User: What surface does this nanobody cover on its target, a bacterial MmcQ/YjbR family DNA-binding protein?

Target sequence: MNLAQLRNYFTTKAGSFEDFPFDETTMVIKIQNKMFALIALEKDPLEISLKCDPYLAESFRTQYKAVSAGYHLNKRHWNSIVLDGSIPNKVVLEMIDHSYQLVFDKLTKKNKAEIEKLIEE

Starting nanobody: QVQLVESGGGLVQAGGSLRLSCAASGSIRRINIGGWYRQAPGKQRELVAAIFLRGGILYADSVKGRFTLSRDNAKNTVYLQMNSLKPEDTAVYYCNVLHRGSYWGQGTQVTVSS

The two are predicted to dock like this:
Amino acid sequence: MNLAQLRNYFTTKAGSFEDFPFDETTMVIKIQNKMFALIALEKDPLEISLKCDPYLAESFRTQYKAVSAGYHLNKRHWNSIVLDGSIPNKVVLEMIDHSYQLVFDKLTKKNKAEIEKLIEE
Amino acid sequence: QVQLVESGGGLVQAGGSLRLSCAASGSIRRINIGGWYRQAPGKQRELVAAIFLRGGILYADSVKGRFTLSRDNAKNTVYLQMNSLKPEDTAVYYCNVLHRGSYWGQGTQVTVSS
């Protein structure tokens, strides 16, 4: 999976947008002011960091060598994934969906409602 | 406030089958991610199978081809069909549902005799 495919998939996540809050080479995908994905653009293969339920995060690390604890992130709640082709694209998209949902669920009721309007329109 | 009701465990001979079910109720419109973990005595809790938001399924290598996870969104229920059971499958099986938090069932014992 390449950067263009990832960026296209992120457009399907209501309320998401790209930002560079740390440096020029770490693309961060946010909803409201909350990040749910970080992409290390300088890495080849690409590396993406995603939020994950702690038990599921450990399970992914056990099942896939390409999955490790998030470096410089809360290791209990974030995984880093090397997109080297060893993880099926379908599974990577499920990891993205999971991260989006975890962050969405923590938004205020008002902010959730604003994003939900975008889905209905 | 999600409640989980697990059923289907018990004692079975090696080579036999069991079907586990986990029905979610309360403040939940649908199961986003659901699945089963298991814990044998003296071992860490390990993933057996999980079904994701869009229907993708992850299986532990030790159960691939023998276990089938499915989800009924109308009933907010996940099922684990366990075929060709082995003594090594003996464990307490825990349902896990991710919906605005992580919810666990109380556990159901599966015992596979030789």

Model: It covers a mostly helical surface. The binder's framework meets target Y55 and S59, CDR2 lies against L56, F60, Q63, Y64 and E94, CDR1 reaches H98, and CDR3 meets D53 and D105. Numbering is sequential along each chain, with no antibody scheme. All structures and binding effects here are computed, and only experiments could confirm them.

User: Each step mutates the binder's parent sequence, the best so far. What do R100L and G101H do together?

Model: Predicted binding is much weaker. In CDR3, R100 rests against target D105, near the similarly charged K112, while G101 has no stable contact. The variant has no reliable pose, and neither mutation can be blamed individually.

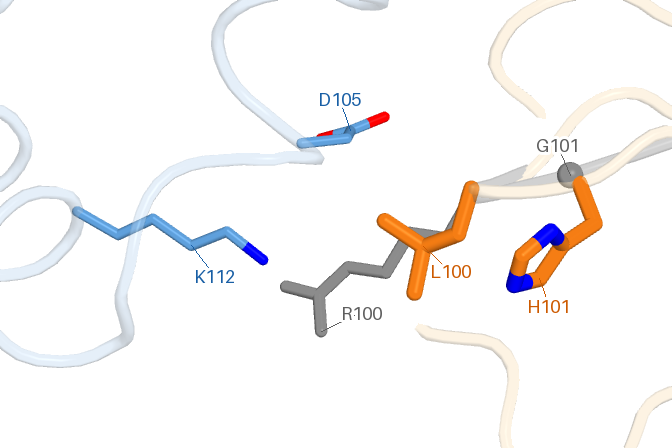
R100L and G101H beside target D105 and K112, with old side chains gray, new ones orange and target residues blue. Only one of the repeated predictions is pictured each time, with dashes for its possible hydrogen bonds; only those that persist from model to model count as bonds in the text.

User: What about N32L in CDR1?

Model: The modelled interface deteriorates sharply. N32 only grazes target Q101, yet leucine leaves the binder without a dependable placement. So slight a contact does not explain the loss.

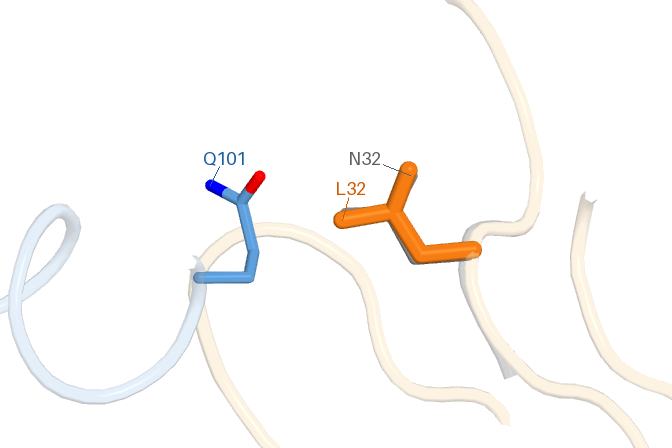
N32L with target Q101.

User: How does F52W in CDR2 fare?

Model: It makes predicted binding far weaker. F52 nestles against target L56, F60 and E94, and with tryptophan no convincing pose emerges. The larger ring may not fit the space that phenylalanine fills.

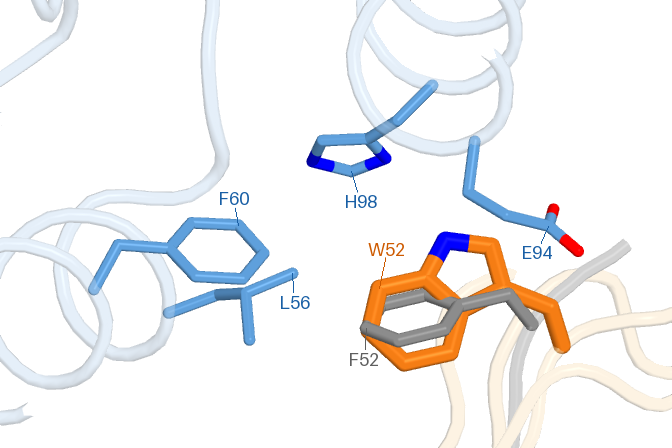
F52W among target L56, F60, E94 and H98.

User: And L53V next door?

Model: Predicted binding is about the same. Leucine and valine both just brush target E94, so the extra length seems to contribute little. The parent sequence keeps leucine.

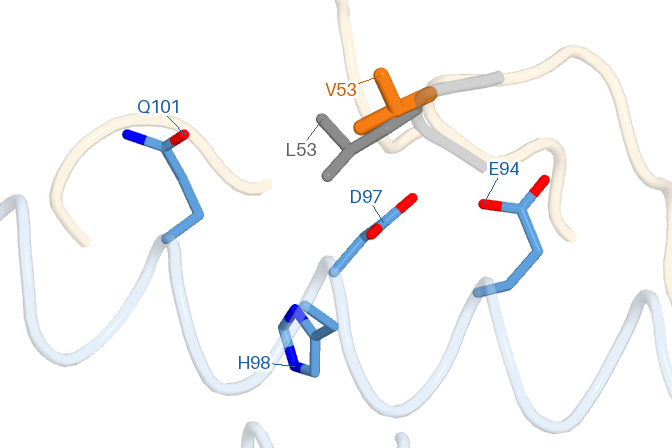
L53V with target E94, D97, H98 and Q101.

User: What happens with L58Y?

Model: The modelled interface deteriorates badly. L58 in CDR2 sits against target F60, Q63 and Y64, whereas the tyrosine variant cannot be placed with confidence. A flexible aliphatic side chain may suit this partly aromatic patch better than a rigid ring.

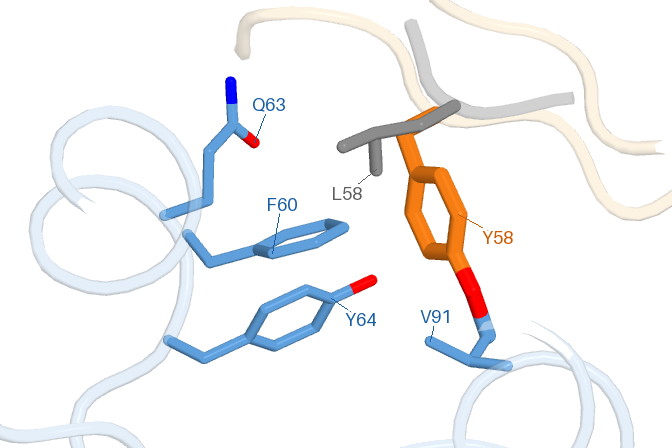
L58Y with target F60, Q63, Y64 and V91.

User: Does R54K in CDR2 change anything?

Model: Predicted binding holds level. Like arginine, lysine forms a salt bridge with target D97 and a backbone hydrogen bond to E94, and lies near the positive K13. Packing on E94 goes, while hydrogen bonds appear to target Y9 and between binder D61 and target Q63. These changes may cancel out, and the mutation is not kept.

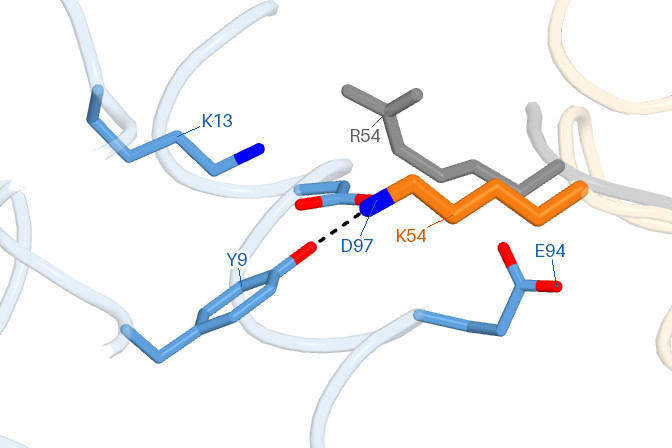
R54K with target Y9, K13, E94 and D97.

User: What of R54T with L58E?

Model: Predicted binding is much weaker, and no trustworthy pose remains. Threonine cannot make R54's salt bridge to target D97, and glutamate puts a charge where L58 meets target F60 and Y64. Burying that charge could be costly, but this step does not separate the mutations.

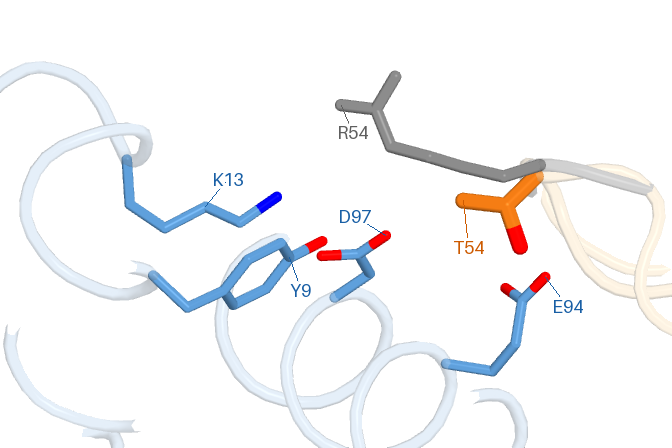
R54T laid onto the earlier design's pose, with target Y9, K13, E94 and D97.

User: How about N32S?

Model: The modelled interface is essentially as good as before. Serine gives up the faint touch on target Q101, and binder R100 stops packing on target D105, suggesting that neither contact is crucial. The parent sequence stays.

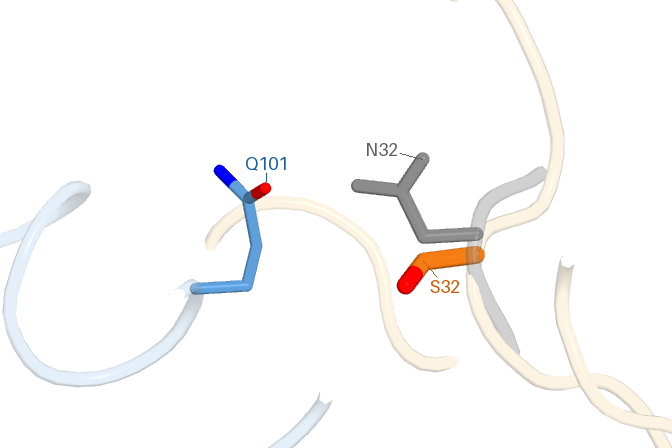
N32S with target Q101.

User: What does G55M in CDR2 do?

Model: Predicted binding becomes far weaker. G55 scarcely meets target E94, and the methionine variant finds no settled pose. The loop may need glycine's backbone freedom or lack room for a side chain.

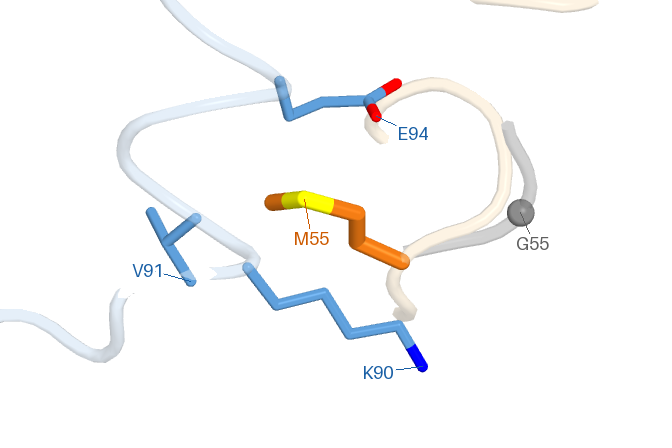
G55M with target K90, V91 and E94.

User: And R30N together with R54S?

Model: The modelled interface improves, and both mutations enter the parent sequence. Position 30 in CDR1 has no lasting contact before or after. S54 hydrogen-bonds to target E94, giving up arginine's salt bridge to D97 but also its closeness to K13. Relief of that repulsion may help, although the credit belongs to the pair.

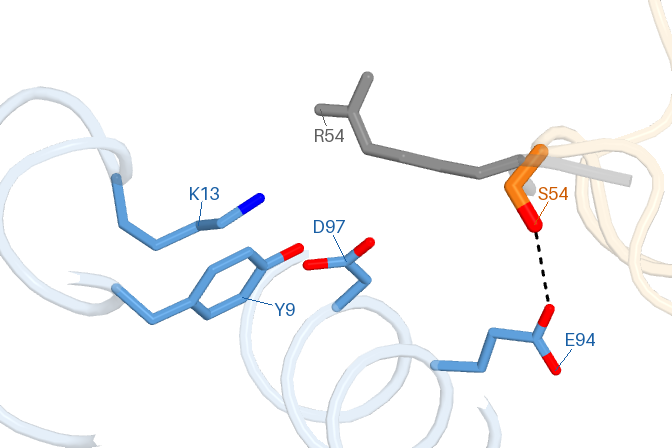
R54S with target Y9, K13, E94 and D97.

User: What is the effect of L98K in CDR3?

Model: Much weaker binding is predicted. L98 leans against target D53, and although lysine could in principle pair with that acid, no reliable pose results. Leucine's nonpolar shape may matter more than an opposite charge.

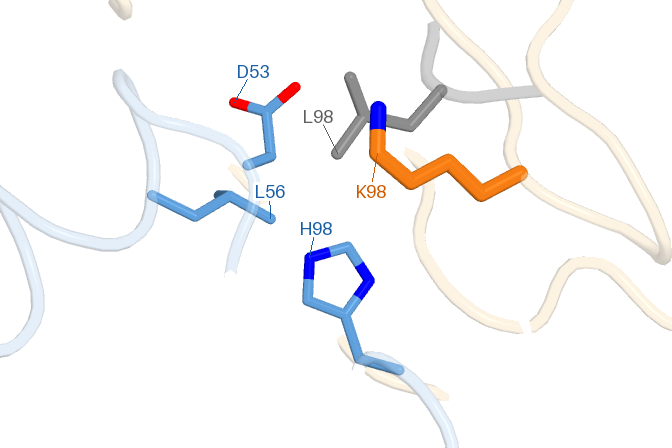
L98K with target D53, L56 and H98.

User: And H99Y beside it?

Model: Predicted binding is stronger, so Y99 is carried forward. Neither histidine nor tyrosine steadily touches the target, so contacts do not explain the gain. An effect on the shape of CDR3 is one possibility.

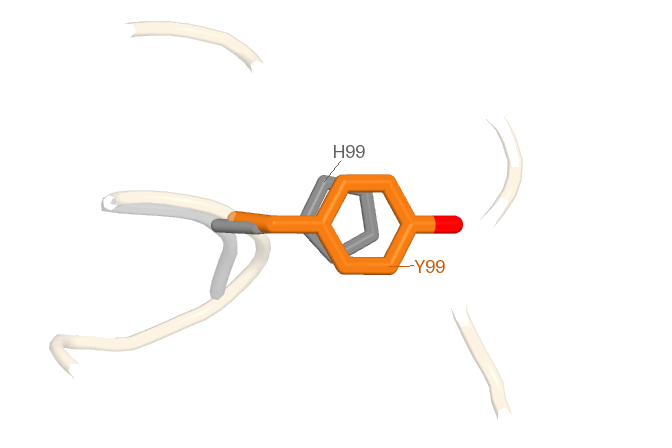
H99Y, with no target residue close enough to be drawn.

User: How do L58F and L98E fare together?

Model: The modelled interface deteriorates greatly. F58 keeps target F60 but trades Q63 and Y64 for V91. E98 still packs on target D53, now setting acid against acid. New contacts from binder N32, F52 and S102 to target Q101, L56 and D53, respectively, do not compensate. Either mutation, or both, could be responsible.

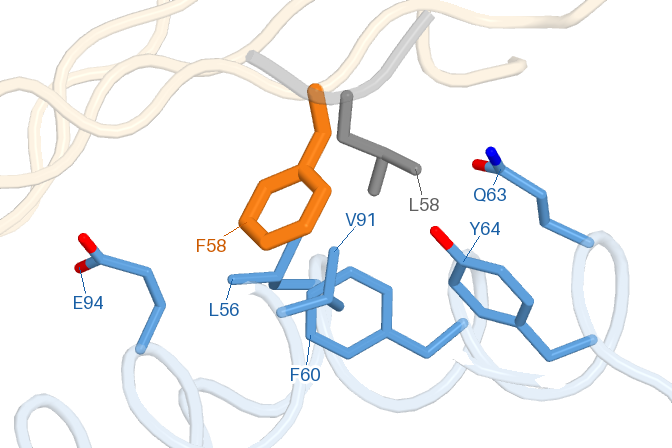
L58F with target L56, F60, Q63, Y64, V91 and E94.

User: What about Y59L in CDR2?

Model: Predicted binding hardly moves. Both residues hydrogen-bond to target Q63 through their backbone, which probably makes the side chain less important. Y59 stays.

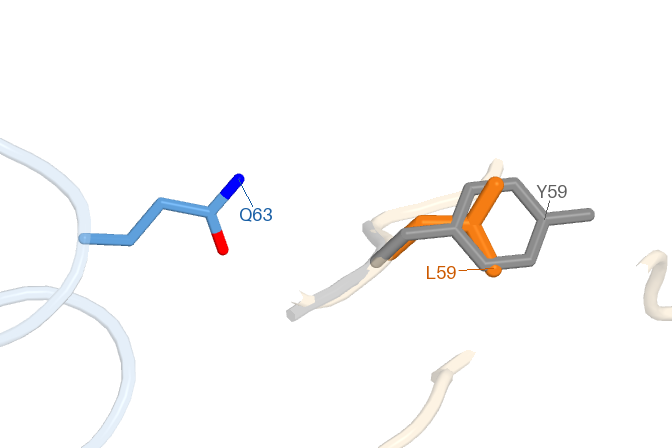
Y59L with target Q63.

User: What does L98K do now that Y99 is present?

Model: Predicted binding is again far weaker. Replacing the leucine that rests on target D53 still leaves no credible pose, so the neighboring tyrosine does not make lysine acceptable.

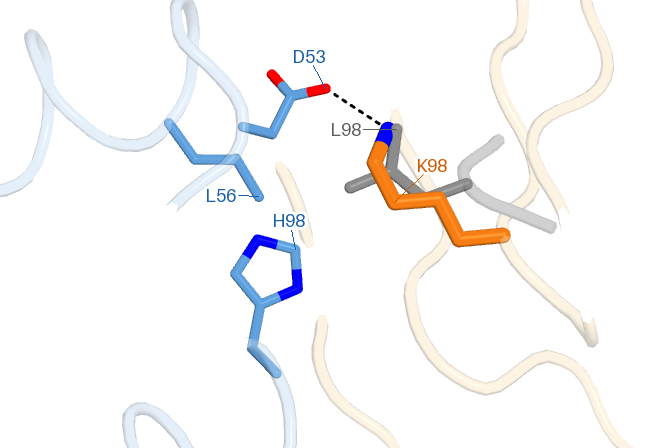
L98K with target D53, L56 and H98.

User: And S102D in CDR3?

Model: The modelled interface deteriorates steeply. Serine only skims target D53, whereas aspartate brings a negative charge close to it. Repulsion is the likely reason.

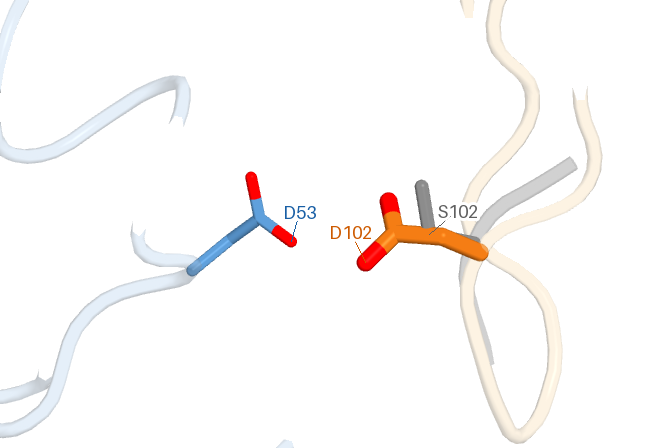
S102D with target D53.

User: What happens with L98Y plus S102M?

Model: Together they make predicted binding much weaker. Y98 leaves target D53 to pack on Q101 and L102 and hydrogen-bond to D105, while M102 settles against D53. Binder Y37 loses a hydrogen bond the parent sequence makes to the backbone of target L56. The bulkier pair may disturb how the framework sits, though their effects cannot be separated.

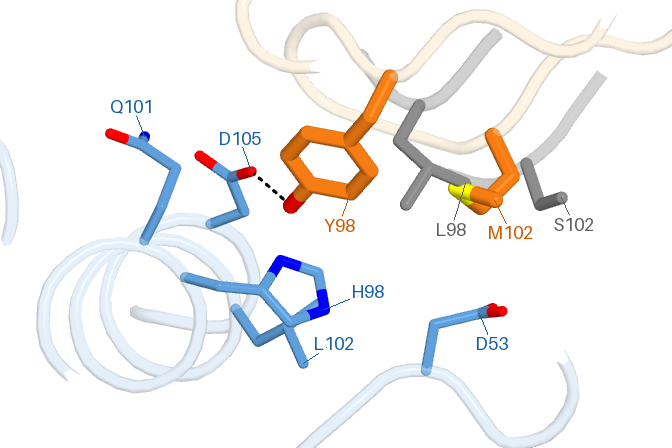
L98Y and S102M with target D53, H98, Q101, L102 and D105.

User: How does G56F in CDR2 turn out?

Model: The modelled interface improves, and F56 joins the parent sequence. Glycine has only a marginal contact with target E94 at this stage, while phenylalanine lies against both V91 and E94. Covering that valine and the glutamate's carbon chain plausibly outweighs binder L58 losing touch with target Y64.

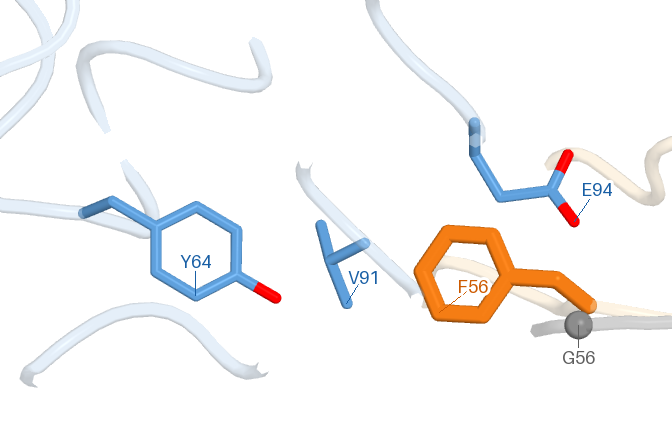
G56F with target Y64, V91 and E94.

User: And N32L on this parent sequence?

Model: Predicted binding is weaker, so N32 stays. The light contact moves from target Q101 to E94. Binder F52 gains packing on target M95, L53 a backbone hydrogen bond to E94, and S54 packing on K90. However, binder F56 comes off target E94, and R100 moves away from K112. The interface seems to shift, perhaps at the expense of F56's fit.

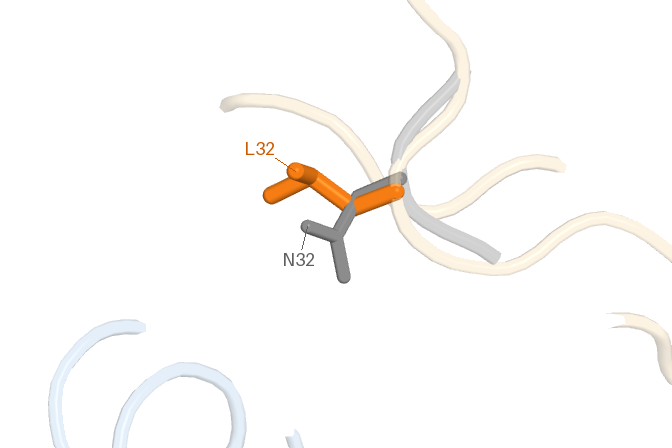
N32L, with the old binder laid onto the new pose and no target residue close enough to be drawn.

User: Which design comes out best overall?

Model: The one carrying R30N, R54S, G56F and H99Y. Its predicted binding is far stronger than the starting nanobody's, and its interface is modelled with confidence.

Final nanobody: QVQLVESGGGLVQAGGSLRLSCAASGSIRNINIGGWYRQAPGKQRELVAAIFLSGFILYADSVKGRFTLSRDNAKNTVYLQMNSLKPEDTAVYYCNVLYRGSYWGQGTQVTVSS

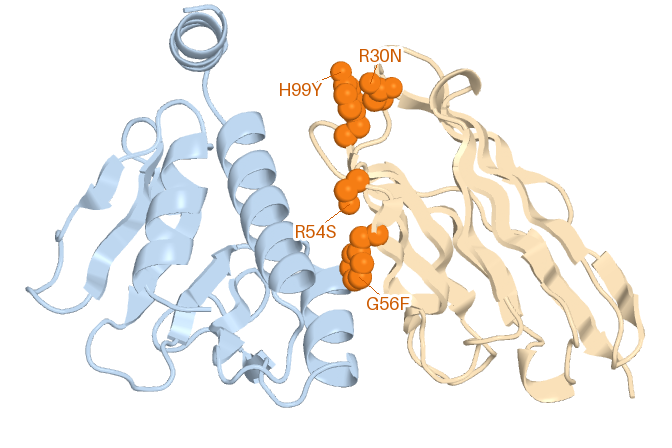
The whole final complex, with the target pale blue, the binder pale orange and side chains that differ from the start as orange spheres.

User: What does this target want from a binder?

Model: The predictions favor close nonpolar packing on its helices. In CDR2, that means F52 against target F60 and E94, F56 against V91 and E94, and L58 against F60 and Q63. Hydrogen bonds run from binder S54 to target E94 and from Y59's backbone to Q63. Binder I33 covers target L56 and H98, while framework Y37, R45 and W104 gather around target Y55 and L47 meets S59, though none of these five was mutated.

Elsewhere in the binder, they favor leucine at 98 against target D53, glycine at 55, a small polar residue at 32, and tyrosine at 99 despite its lack of contact. N30 and S54 are supported only as a pair, and positions 53 and 59 tolerate the substitutions tried.

The predictions argue against tryptophan at binder position 52, rings at 58, lysine at 98 and acidic side chains near target D53. Added bulk pays off at binder position 56, where it reaches target V91, but extra contacts alone do not ensure stronger predicted binding.